Researcher: The target is a peroxiredoxin family protein, and one residue gives its site character: an aspartate near the end of a helix, with a second aspartate just beyond it in a loop. The binder is a small helical protein.
Target: MSQNTNKATIVVFSGDMDKIFAAFIIATGCAAAGMDTTLFFTFWGLNAIKTGEPIRAQSFLGKMMGLMNRGGIHRLNPSRFSFGGVGRILFNKMMSDKNVASLQELRQTAIDLDVHLLACKMSMDVLEITRDDLIPEVENVVGVATFVKEAAGSKIQLFI
Starting binder: DEEIIRILREAGASPESVRAVRRVVRVLRQVAGLNDDEESQRILVRAVRKVIRRYRRKERARRQ

Predicted starting complex, target first:
Amino acid sequence: MSQNTNKATIVVFSGDMDKIFAAFIIATGCAAAGMDTTLFFTFWGLNAIKTGEPIRAQSFLGKMMGLMNRGGIHRLNPSRFSFGGVGRILFNKMMSDKNVASLQELRQTAIDLDVHLLACKMSMDVLEITRDDLIPEVENVVGVATFVKEAAGSKIQLFI
Amino acid sequence: DEEIIRILREAGASPESVRAVRRVVRVLRQVAGLNDDEESQRILVRAVRKVIRRYRRKERARRQ
């Protein structure tokens, strides 16, 4: 009955595996409900949409940040029990044993349902992340003004 | 769900499209708690239509 005019806007600040998992679950649910859904990735959340390819930063600090914060959907660690990456392996094993969708599957599902992936320009500049460091499915690199416009029209507004 | 996938194959949907539909249906059943009732089926059909439309756009873009 209702038209597909409802909007949901989710800010993804955290790069932790469990929090990114929640963000994609909620975005997928919003999109399935017919909502025009946007994920706005800022700071550590950008790690969920980085390709995971080698560092391309020009400055020394940018190179160090890129090395320390390489990112990528398969490199995310849980917010608890990280243990230098062991927690990621254990968490993935636990999910696999219960036939829970992987983060990659959830991200791809969100993309397949036309969830808009937007990246924060200022955060990318600070971290020396370029558009080429992001997956091609990222729709646009935008400033906070674009986020505010989307969020102001949204019925669901979340910060993760 | 297998009925939807069978119909898609008979209509000539690409293997990539079929894999995407299969994943989306599985994920939505897990995430949204969808079952076999009428409302769940409407949501799944809507989602499947979105996926197919998206993959047809991708196929057109590749041919250009």
């Amino acid at each position: 009955m209702s038209q597909n005019t409802n909007k949901a806007t989710i800010v993804v600040f955290s790069g932790d595996m469990d929090k990114i998992f929640a963000a994609f679950i909620i975005a997928t649910g919003c999109a399935a409900a017919g909502m025009d859904t946007t994920l706005f990735f800022t700071f550590w959340g950008l790690n969920a949409i980085k390709t995971g390819e080698p560092i391309r930063a020009q400055s020394f600090l940018g190179k160090m940040m890129g090395l320390m914060n390489r990112g990528g959907i398969h490199r995310l660690n849980p917010s608890r029990f990280s243990f230098g990456g062991v927690g990621r392996i254990l968490f993935n094993k636990m999910m696999s044993d219960k036939n829970v969708a992987s983060l990659q599957e959830l991200r791809q599902t969100a993309i397949d349902l036309d969830v808009h992936l937007l990246a924060c320009k200022m955060s990318m500049d600070v971290l020396e992340i370029t558009r080429d460091d992001l997956i091609p499915e990222v729709e646009n690199v935008v400033g906070v003004a674009t986020f505010v416009k989307e969020a102001a029209g949204s019925k669901i507004q979340l910060f993760i | 769900d297998e009925e939807i996938i069978r119909i898609l194959r008979e209509a000539g949907a690409s293997p990539e499209s079929v894999r995407a539909v299969r994943r989306v249906v599985r994920v939505l059943r897990q995430v949204a708690g969808l079952n076999d009732d009428e409302e769940s089926q409407r949501i799944l059909v809507r989602a499947v239509r979105k996926v197919i439309r998206r993959y047809r756009r991708k196929e057109r873009a590749r041919r250009q």
Those aspartates are D112 and D114. How does the starting binder meet them?

Modeller: With positive charge, mostly. On binder helix 2, R23 forms a salt bridge with target D112. On helix 3, R54 and R57 do the same with target D114, and Y55 hydrogen-bonds to D112. Farther along, binder R26 pairs with target E105, while V24, V27, L28, V31 and I43 cover target T109, A32 and I25. Every structure and outcome here is a computer prediction; none has been measured.

Researcher: Take the mutant R26E/V27F/K50Q/R57N. R26 pairs with target E105, V27 packs against T109, K50 packs on L113 and hydrogen-bonds to its backbone, and R57 bridges to D114. What happens?

Modeller: The mutant is predicted to be strongly damaging, so the starting design remains the running best. The model finds no reliable placement for the binder, so there are no new contacts to read. One likely contributor is R26→E, which sets a negative charge near the target's own E105.

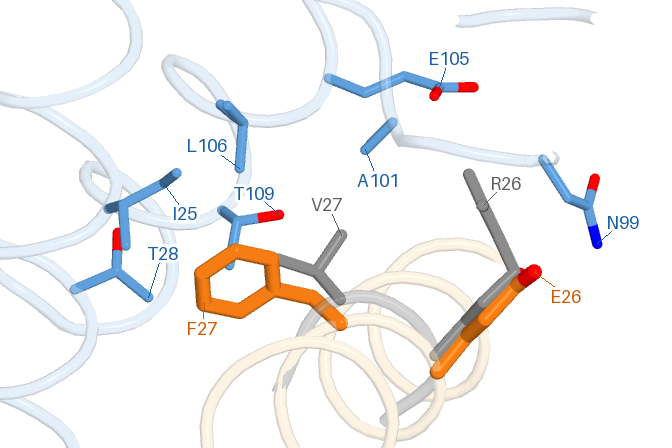
Binder changes V27→F and R26→E near target E105 and T109, with old side chains gray, new ones orange and target residues blue. Only one of the repeated predictions is pictured each time, with dashes for its possible hydrogen bonds; the discussion ignores those that don't recur across predictions.

Researcher: Next, V27G/Q30Y/K50G/R54F. V27 and K50 have the contacts just described. Q30 hydrogen-bonds to the backbone of target N99 and A101, and R54 packs on I111 and D112, hydrogen-bonds to the backbone of I111 and bridges to D114.

Modeller: Here too the modelled interaction gets much weaker, and the starting design stays in place. No trustworthy arrangement emerges. Phenylalanine at 54 cannot pair with D114 as arginine does, which may contribute, but four changes came together and none can be singled out.

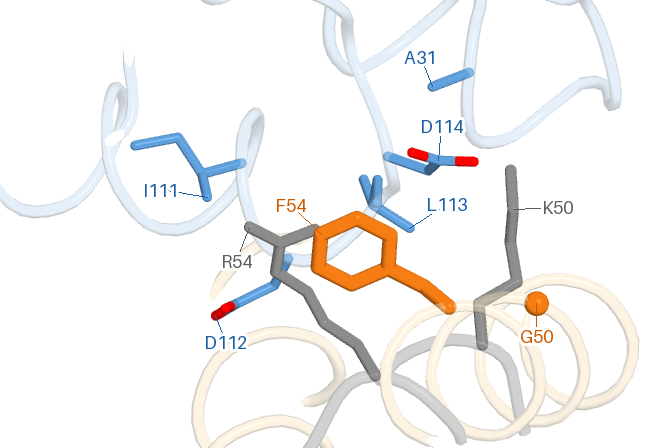
Binder changes R54→F and K50→G beside target I111, D112, L113 and D114.

Researcher: And R23A/R54P/R57H? R23 packs on target E105 and Q108 and bridges to D112; R54 and R57 both bridge to D114.

Modeller: Strongly damaging, by prediction, with the binder's placement again unresolved. The running best is unchanged. Proline is a poor fit inside a helix, so R54→P may disturb helix 3 itself, besides the loss of charge at 23 and 54.

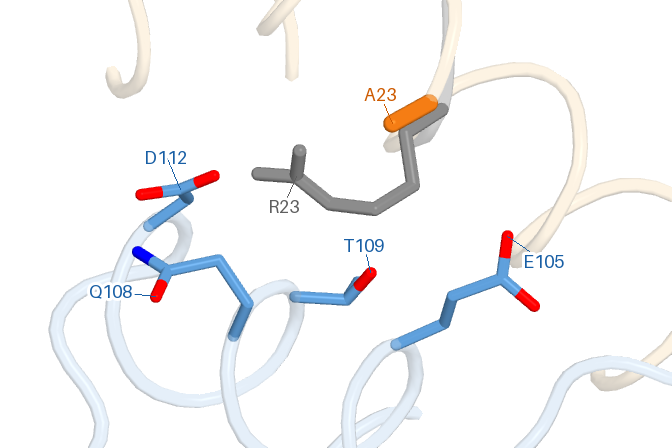
Binder change R23→A near target E105, Q108 and D112.

Researcher: What about R23L/V27T/K50S, which alters the D112 salt bridge, the packing on T109 and the lysine at L113?

Modeller: This mutant is predicted to be plainly damaging, though the pose holds. The running best stays. L23 still packs on target E105 and Q108 but has no salt bridge to D112. T27 keeps its packing on T109 and adds a hydrogen bond, while S50 only grazes D112, L113 and D114. The likely cost is the lost charge at 23 and the short side chain at 50.

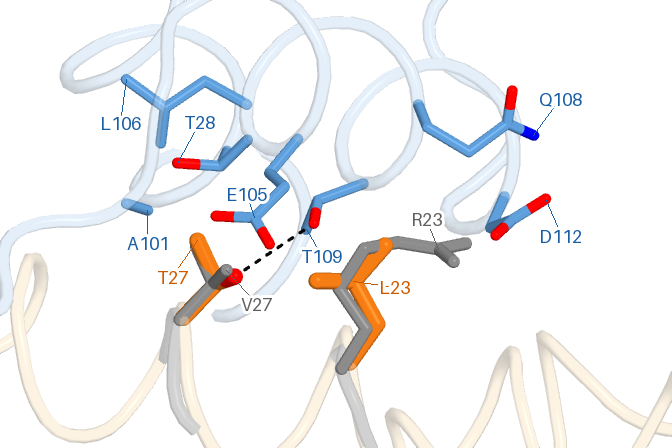
Binder changes R23→L and V27→T near target E105, Q108, T109 and D112.

Researcher: Now A47S/K50R/R54Y, all on helix 3. A47 merely brushes target L113, K50 works on L113, and R54 holds I111, D112 and D114.

Modeller: The mutant is predicted to be advantageous, and all three changes carry forward into a new running best. R50 packs on target A31 and L113 and hydrogen-bonds to the backbone of M35 and L113. Y54 packs on I111, D112 and D114, without the old salt bridge. S47 makes only light contact with A32 and L113. Arginine's larger polar group probably explains its wider reach, but the gain belongs to the trio.

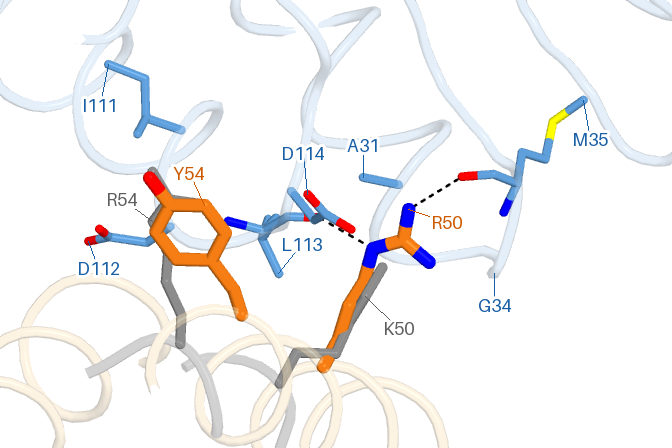
Binder changes K50→R and R54→Y against target A31, M35, L113, I111 and D114.

Researcher: On that background, A20L/R46M/S47K/R50E. A20 packs on target D112, R46 packs on A33 and hydrogen-bonds to the backbone of A32, S47 brushes A32 and L113, and R50 has its new contacts.

Modeller: The prediction is strongly damaging, with no dependable pose, and the running best stands. R50→E reverses the charge close to target D112 and D114, a plausible source of repulsion, though the other three changes may matter as much.

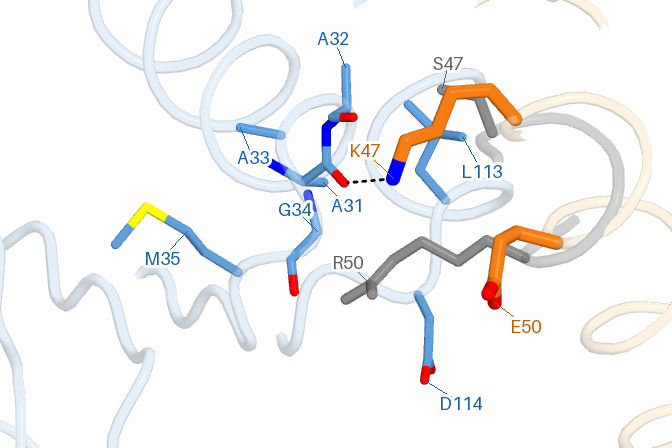
Binder changes R50→E and S47→K near target A31, A32, M35 and L113.

Researcher: Then R26E/I43V/S47Y/R50K. R26 pairs with target E105, I43 packs on A32, and S47 and R50 sit as before.

Modeller: Again the modelled interaction gets much weaker and the pose cannot be trusted; nothing carries forward. R26→E once more places like charges together at target E105. Since R50→K keeps the positive charge, charge at 50 is unlikely to be the problem.

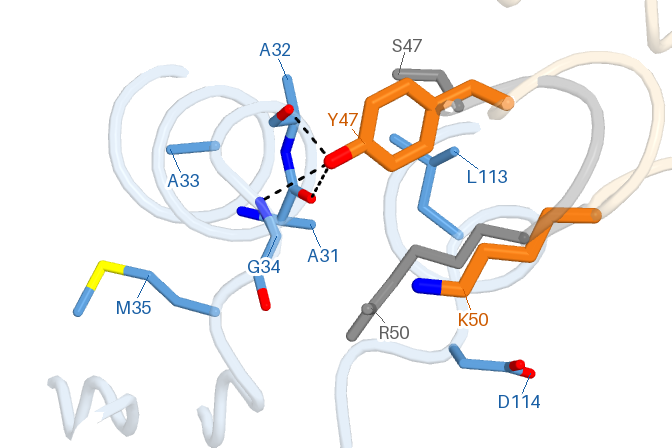
Binder changes R50→K and S47→Y near target A31, A32, M35 and L113.

Researcher: How does I43S/R50V/V51H fare? I43 packs on target A32, R50 reaches A31, M35 and L113, and V51 packs on D112.

Modeller: It is predicted to be strongly damaging, without a usable pose, so the running best holds. Valine at 50 cannot make arginine's hydrogen bonds, and serine at 43 is less greasy than isoleucine. Either could contribute.

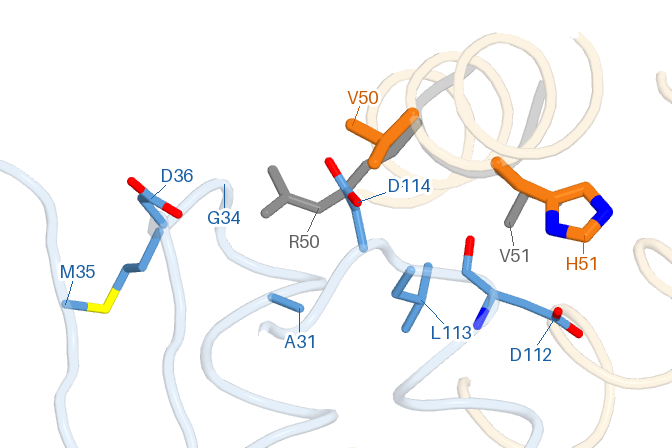
Binder changes R50→V and V51→H near target A31, M35, D112 and L113.

Researcher: Consider L8V/E16A/A32H/V51T. L8, E16 and A32 have no steady target contact, and V51 packs on D112.

Modeller: This one is predicted to be advantageous, and all four changes join the running best. H32 packs on target I25 and G29, hydrogen-bonds to their backbone and also hydrogen-bonds to T28. T51 keeps its packing on D112 and adds a hydrogen bond to the backbone there. V8 and A16 still touch nothing. The new polar contacts probably help, though the changes were not separated.

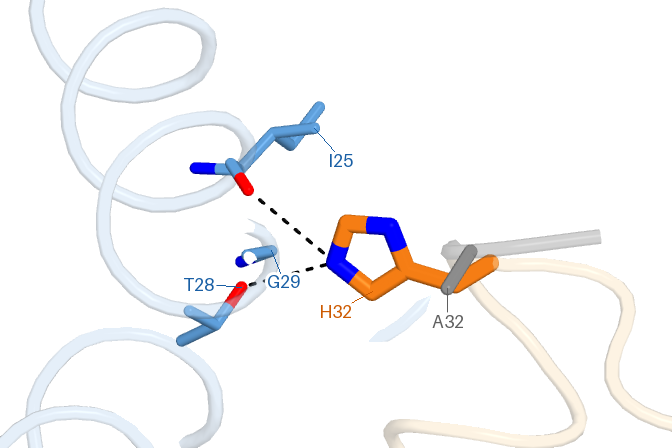
Binder change A32→H beside target I25, T28 and G29.

Researcher: A single change now: S47I, where serine only skims target A32 and L113.

Modeller: Strongly damaging, according to the prediction, so serine stays in the running best. I47 actually packs on both A32 and L113, but R50 loses its packing on L113 and R46 a hydrogen bond to the backbone of A33. The bulkier side chain may crowd its neighbours.

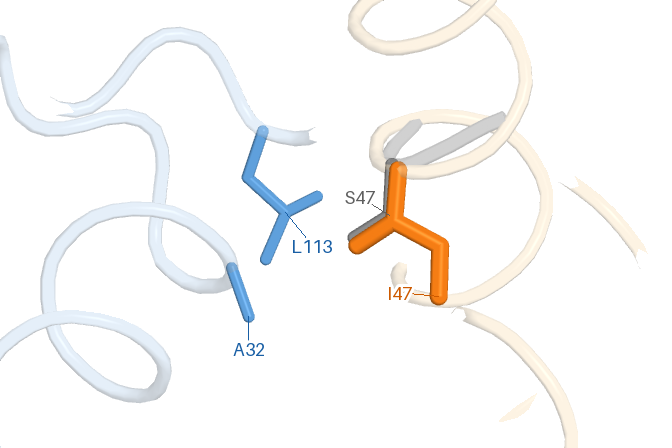
Binder change S47→I against target A32 and L113.

Researcher: And L28I/R46K/Y55M? L28 packs on target A32, R46 packs on A33 and hydrogen-bonds to the backbone of A32 and A33, and Y55 packs on and hydrogen-bonds to D112.

Modeller: The modelled interaction gets much weaker, and none of the three is kept. I28 shifts to target T109 and L113, K46 just grazes A32 and A33, and M55 has only slight contact with D112. Methionine cannot replace tyrosine's hydrogen bond, one probable loss among several.

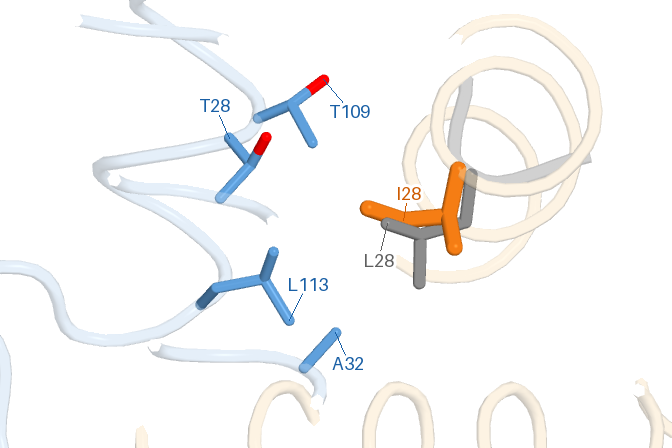
Binder change L28→I near target A32, T109 and L113.

Researcher: What does R22Y do, given that R22 has no steady target contact?

Modeller: It is predicted to be tolerated, with essentially no change, and the running best keeps its arginine. Y22 touches nothing on the target either, which fits the neutral result.

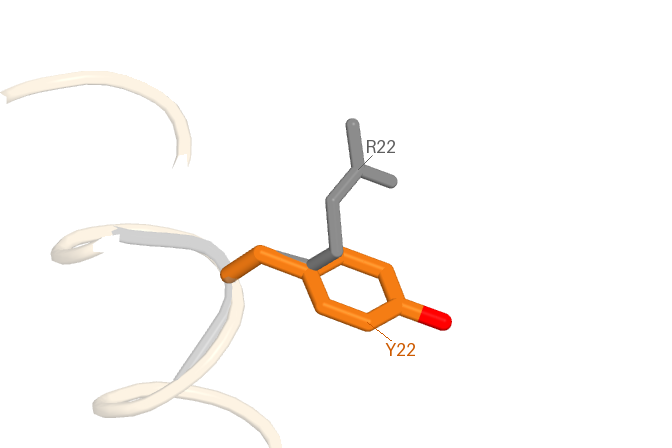
Binder change R22→Y, with no target residue close enough to be drawn.

Researcher: Next is A20K/Q30H/I43M/R57H. A20 packs on target D112, Q30 hydrogen-bonds to the backbone of N99, I43 packs on A32, and R57 bridges to D114.

Modeller: Strongly damaging, as predicted, leaving the running best alone. K20 still packs on D112, and M43 covers both A32 and A33. H30, however, packs on N99 without the hydrogen bond, and H57 has no steady contact. The missing salt bridge to D114 is a likely part of the cost.

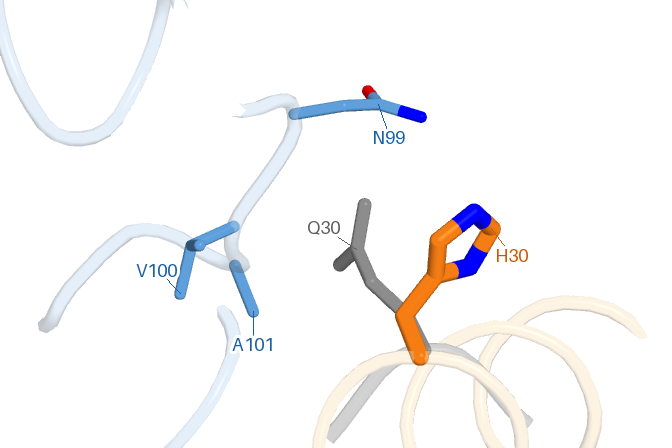
Binder change Q30→H near target N99, V100 and A101.

Researcher: Y54N stands alone. Y54 packs on target I111 and D114.

Modeller: That single change is predicted to be strongly damaging, so tyrosine remains. N54 packs on D114 and hydrogen-bonds to the backbone of I111 and D112, but no longer packs on I111. Losing the large aromatic surface seems to outweigh the added hydrogen bonds.

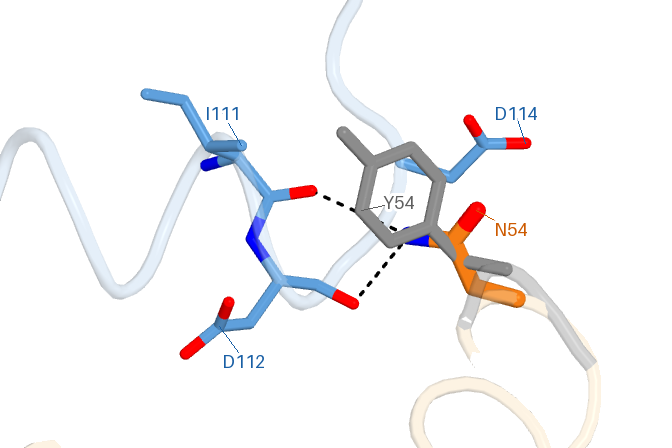
Binder change Y54→N near target I111, D112 and D114.

Researcher: And R23L/R26M/R46E, which alters three arginines: the partners of target D112 and E105, and the one at A32 and A33?

Modeller: The mutant is predicted to be plainly damaging, and the running best keeps all three. L23 packs on E105 and Q108, M26 hardly meets E105, and E46 has no steady contact. Two salt bridges are gone, which probably accounts for part of the loss.

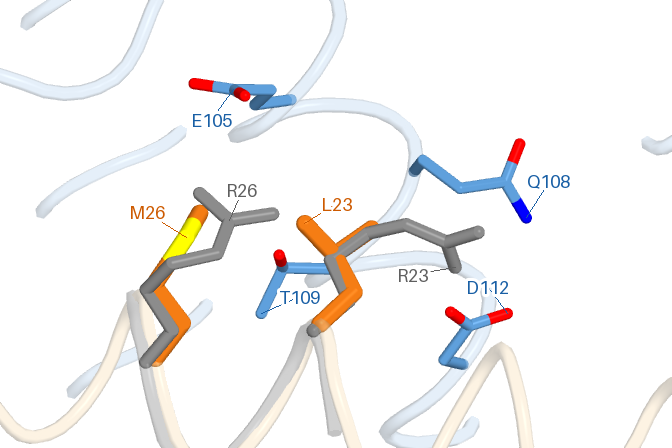
Binder changes R23→L and R26→M near target E105, Q108 and D112.

Researcher: D1S lies at the start of the chain, where D1 has no steady target contact. What follows?

Modeller: It is predicted to be advantageous, and S1 enters the running best. S1 does not touch the target either, so the contacts offer no explanation.

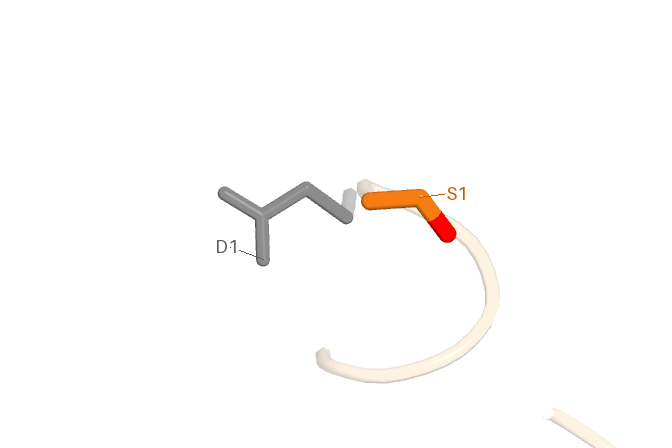
Binder change D1→S, with no target residue close enough to be drawn.

Researcher: Then Q30N/T51V/Y54S. Q30 hydrogen-bonds to the backbone of target N99 and A101 and packs on V100, T51 packs on D112 and hydrogen-bonds to its backbone, and Y54 packs on I111 and D114.

Modeller: The modelled interaction gets plainly weaker, so the three are dropped. N30 retains only the N99 bond, V51 packs on D112 without its hydrogen bond, and S54 hydrogen-bonds to D114 but leaves I111. Smaller or less polar side chains likely give up contact at all three places.

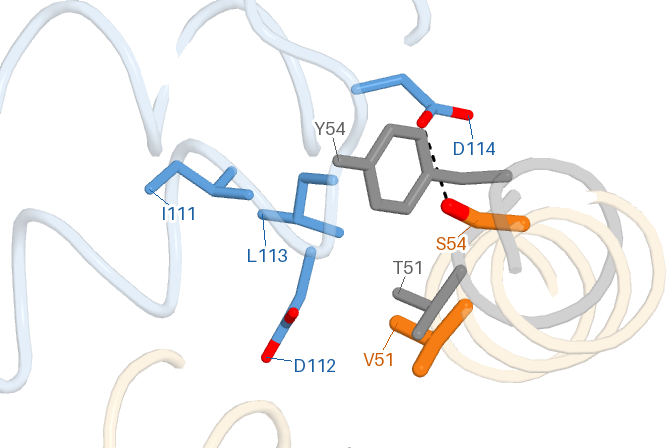
Binder changes Y54→S and T51→V near target I111, D112 and D114.

Researcher: Which design finishes on top?

Modeller: The D1S mutant, which also carries L8V, E16A, A32H, A47S, K50R, V51T and R54Y. Its interaction is predicted to be much stronger than the starting design's.
Final binder: SEEIIRIVREAGASPASVRAVRRVVRVLRQVHGLNDDEESQRILVRSVRRTIRYYRRKERARRQ

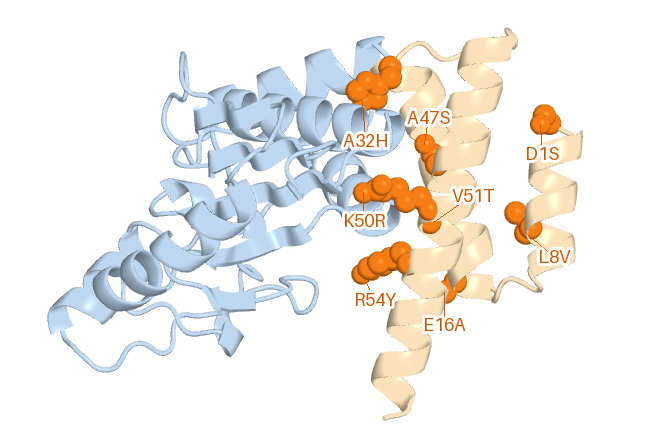
The whole final complex, with the target pale blue, the binder pale orange and the side chains that differ from the start as orange spheres.

Researcher: So what does this target want from a binder?

Modeller: The predictions favor positive charge facing its acidic residues: R23 for target D112, R26 for E105 and R57 for D114. Every mutant that replaced one of these fared worse, though always alongside other changes. Position 54 favors a broad aromatic: tyrosine arrived in an improved trio, and asparagine alone was strongly damaging. Y55 appears useful for its hydrogen bond to D112.

At 50, arginine has the best support, reaching target A31, M35 and L113; the alternatives all appeared in weaker mutants, but never alone. Q30, R46, T51 and H32 suit exposed backbone, with side chains that can hydrogen-bond. L28 and I43 offer greasy cover for A32, and V27 does so for T109 and A101. Position 47 should stay small, since isoleucine alone was strongly damaging despite touching more of the target.

What to avoid, then, is negative charge near E105, D112 or D114, bulk at 47, and short side chains at 50 or 54. More contact at one position does not guarantee stronger predicted binding, and D1→S is a reminder that some predicted gains have no visible cause at the interface.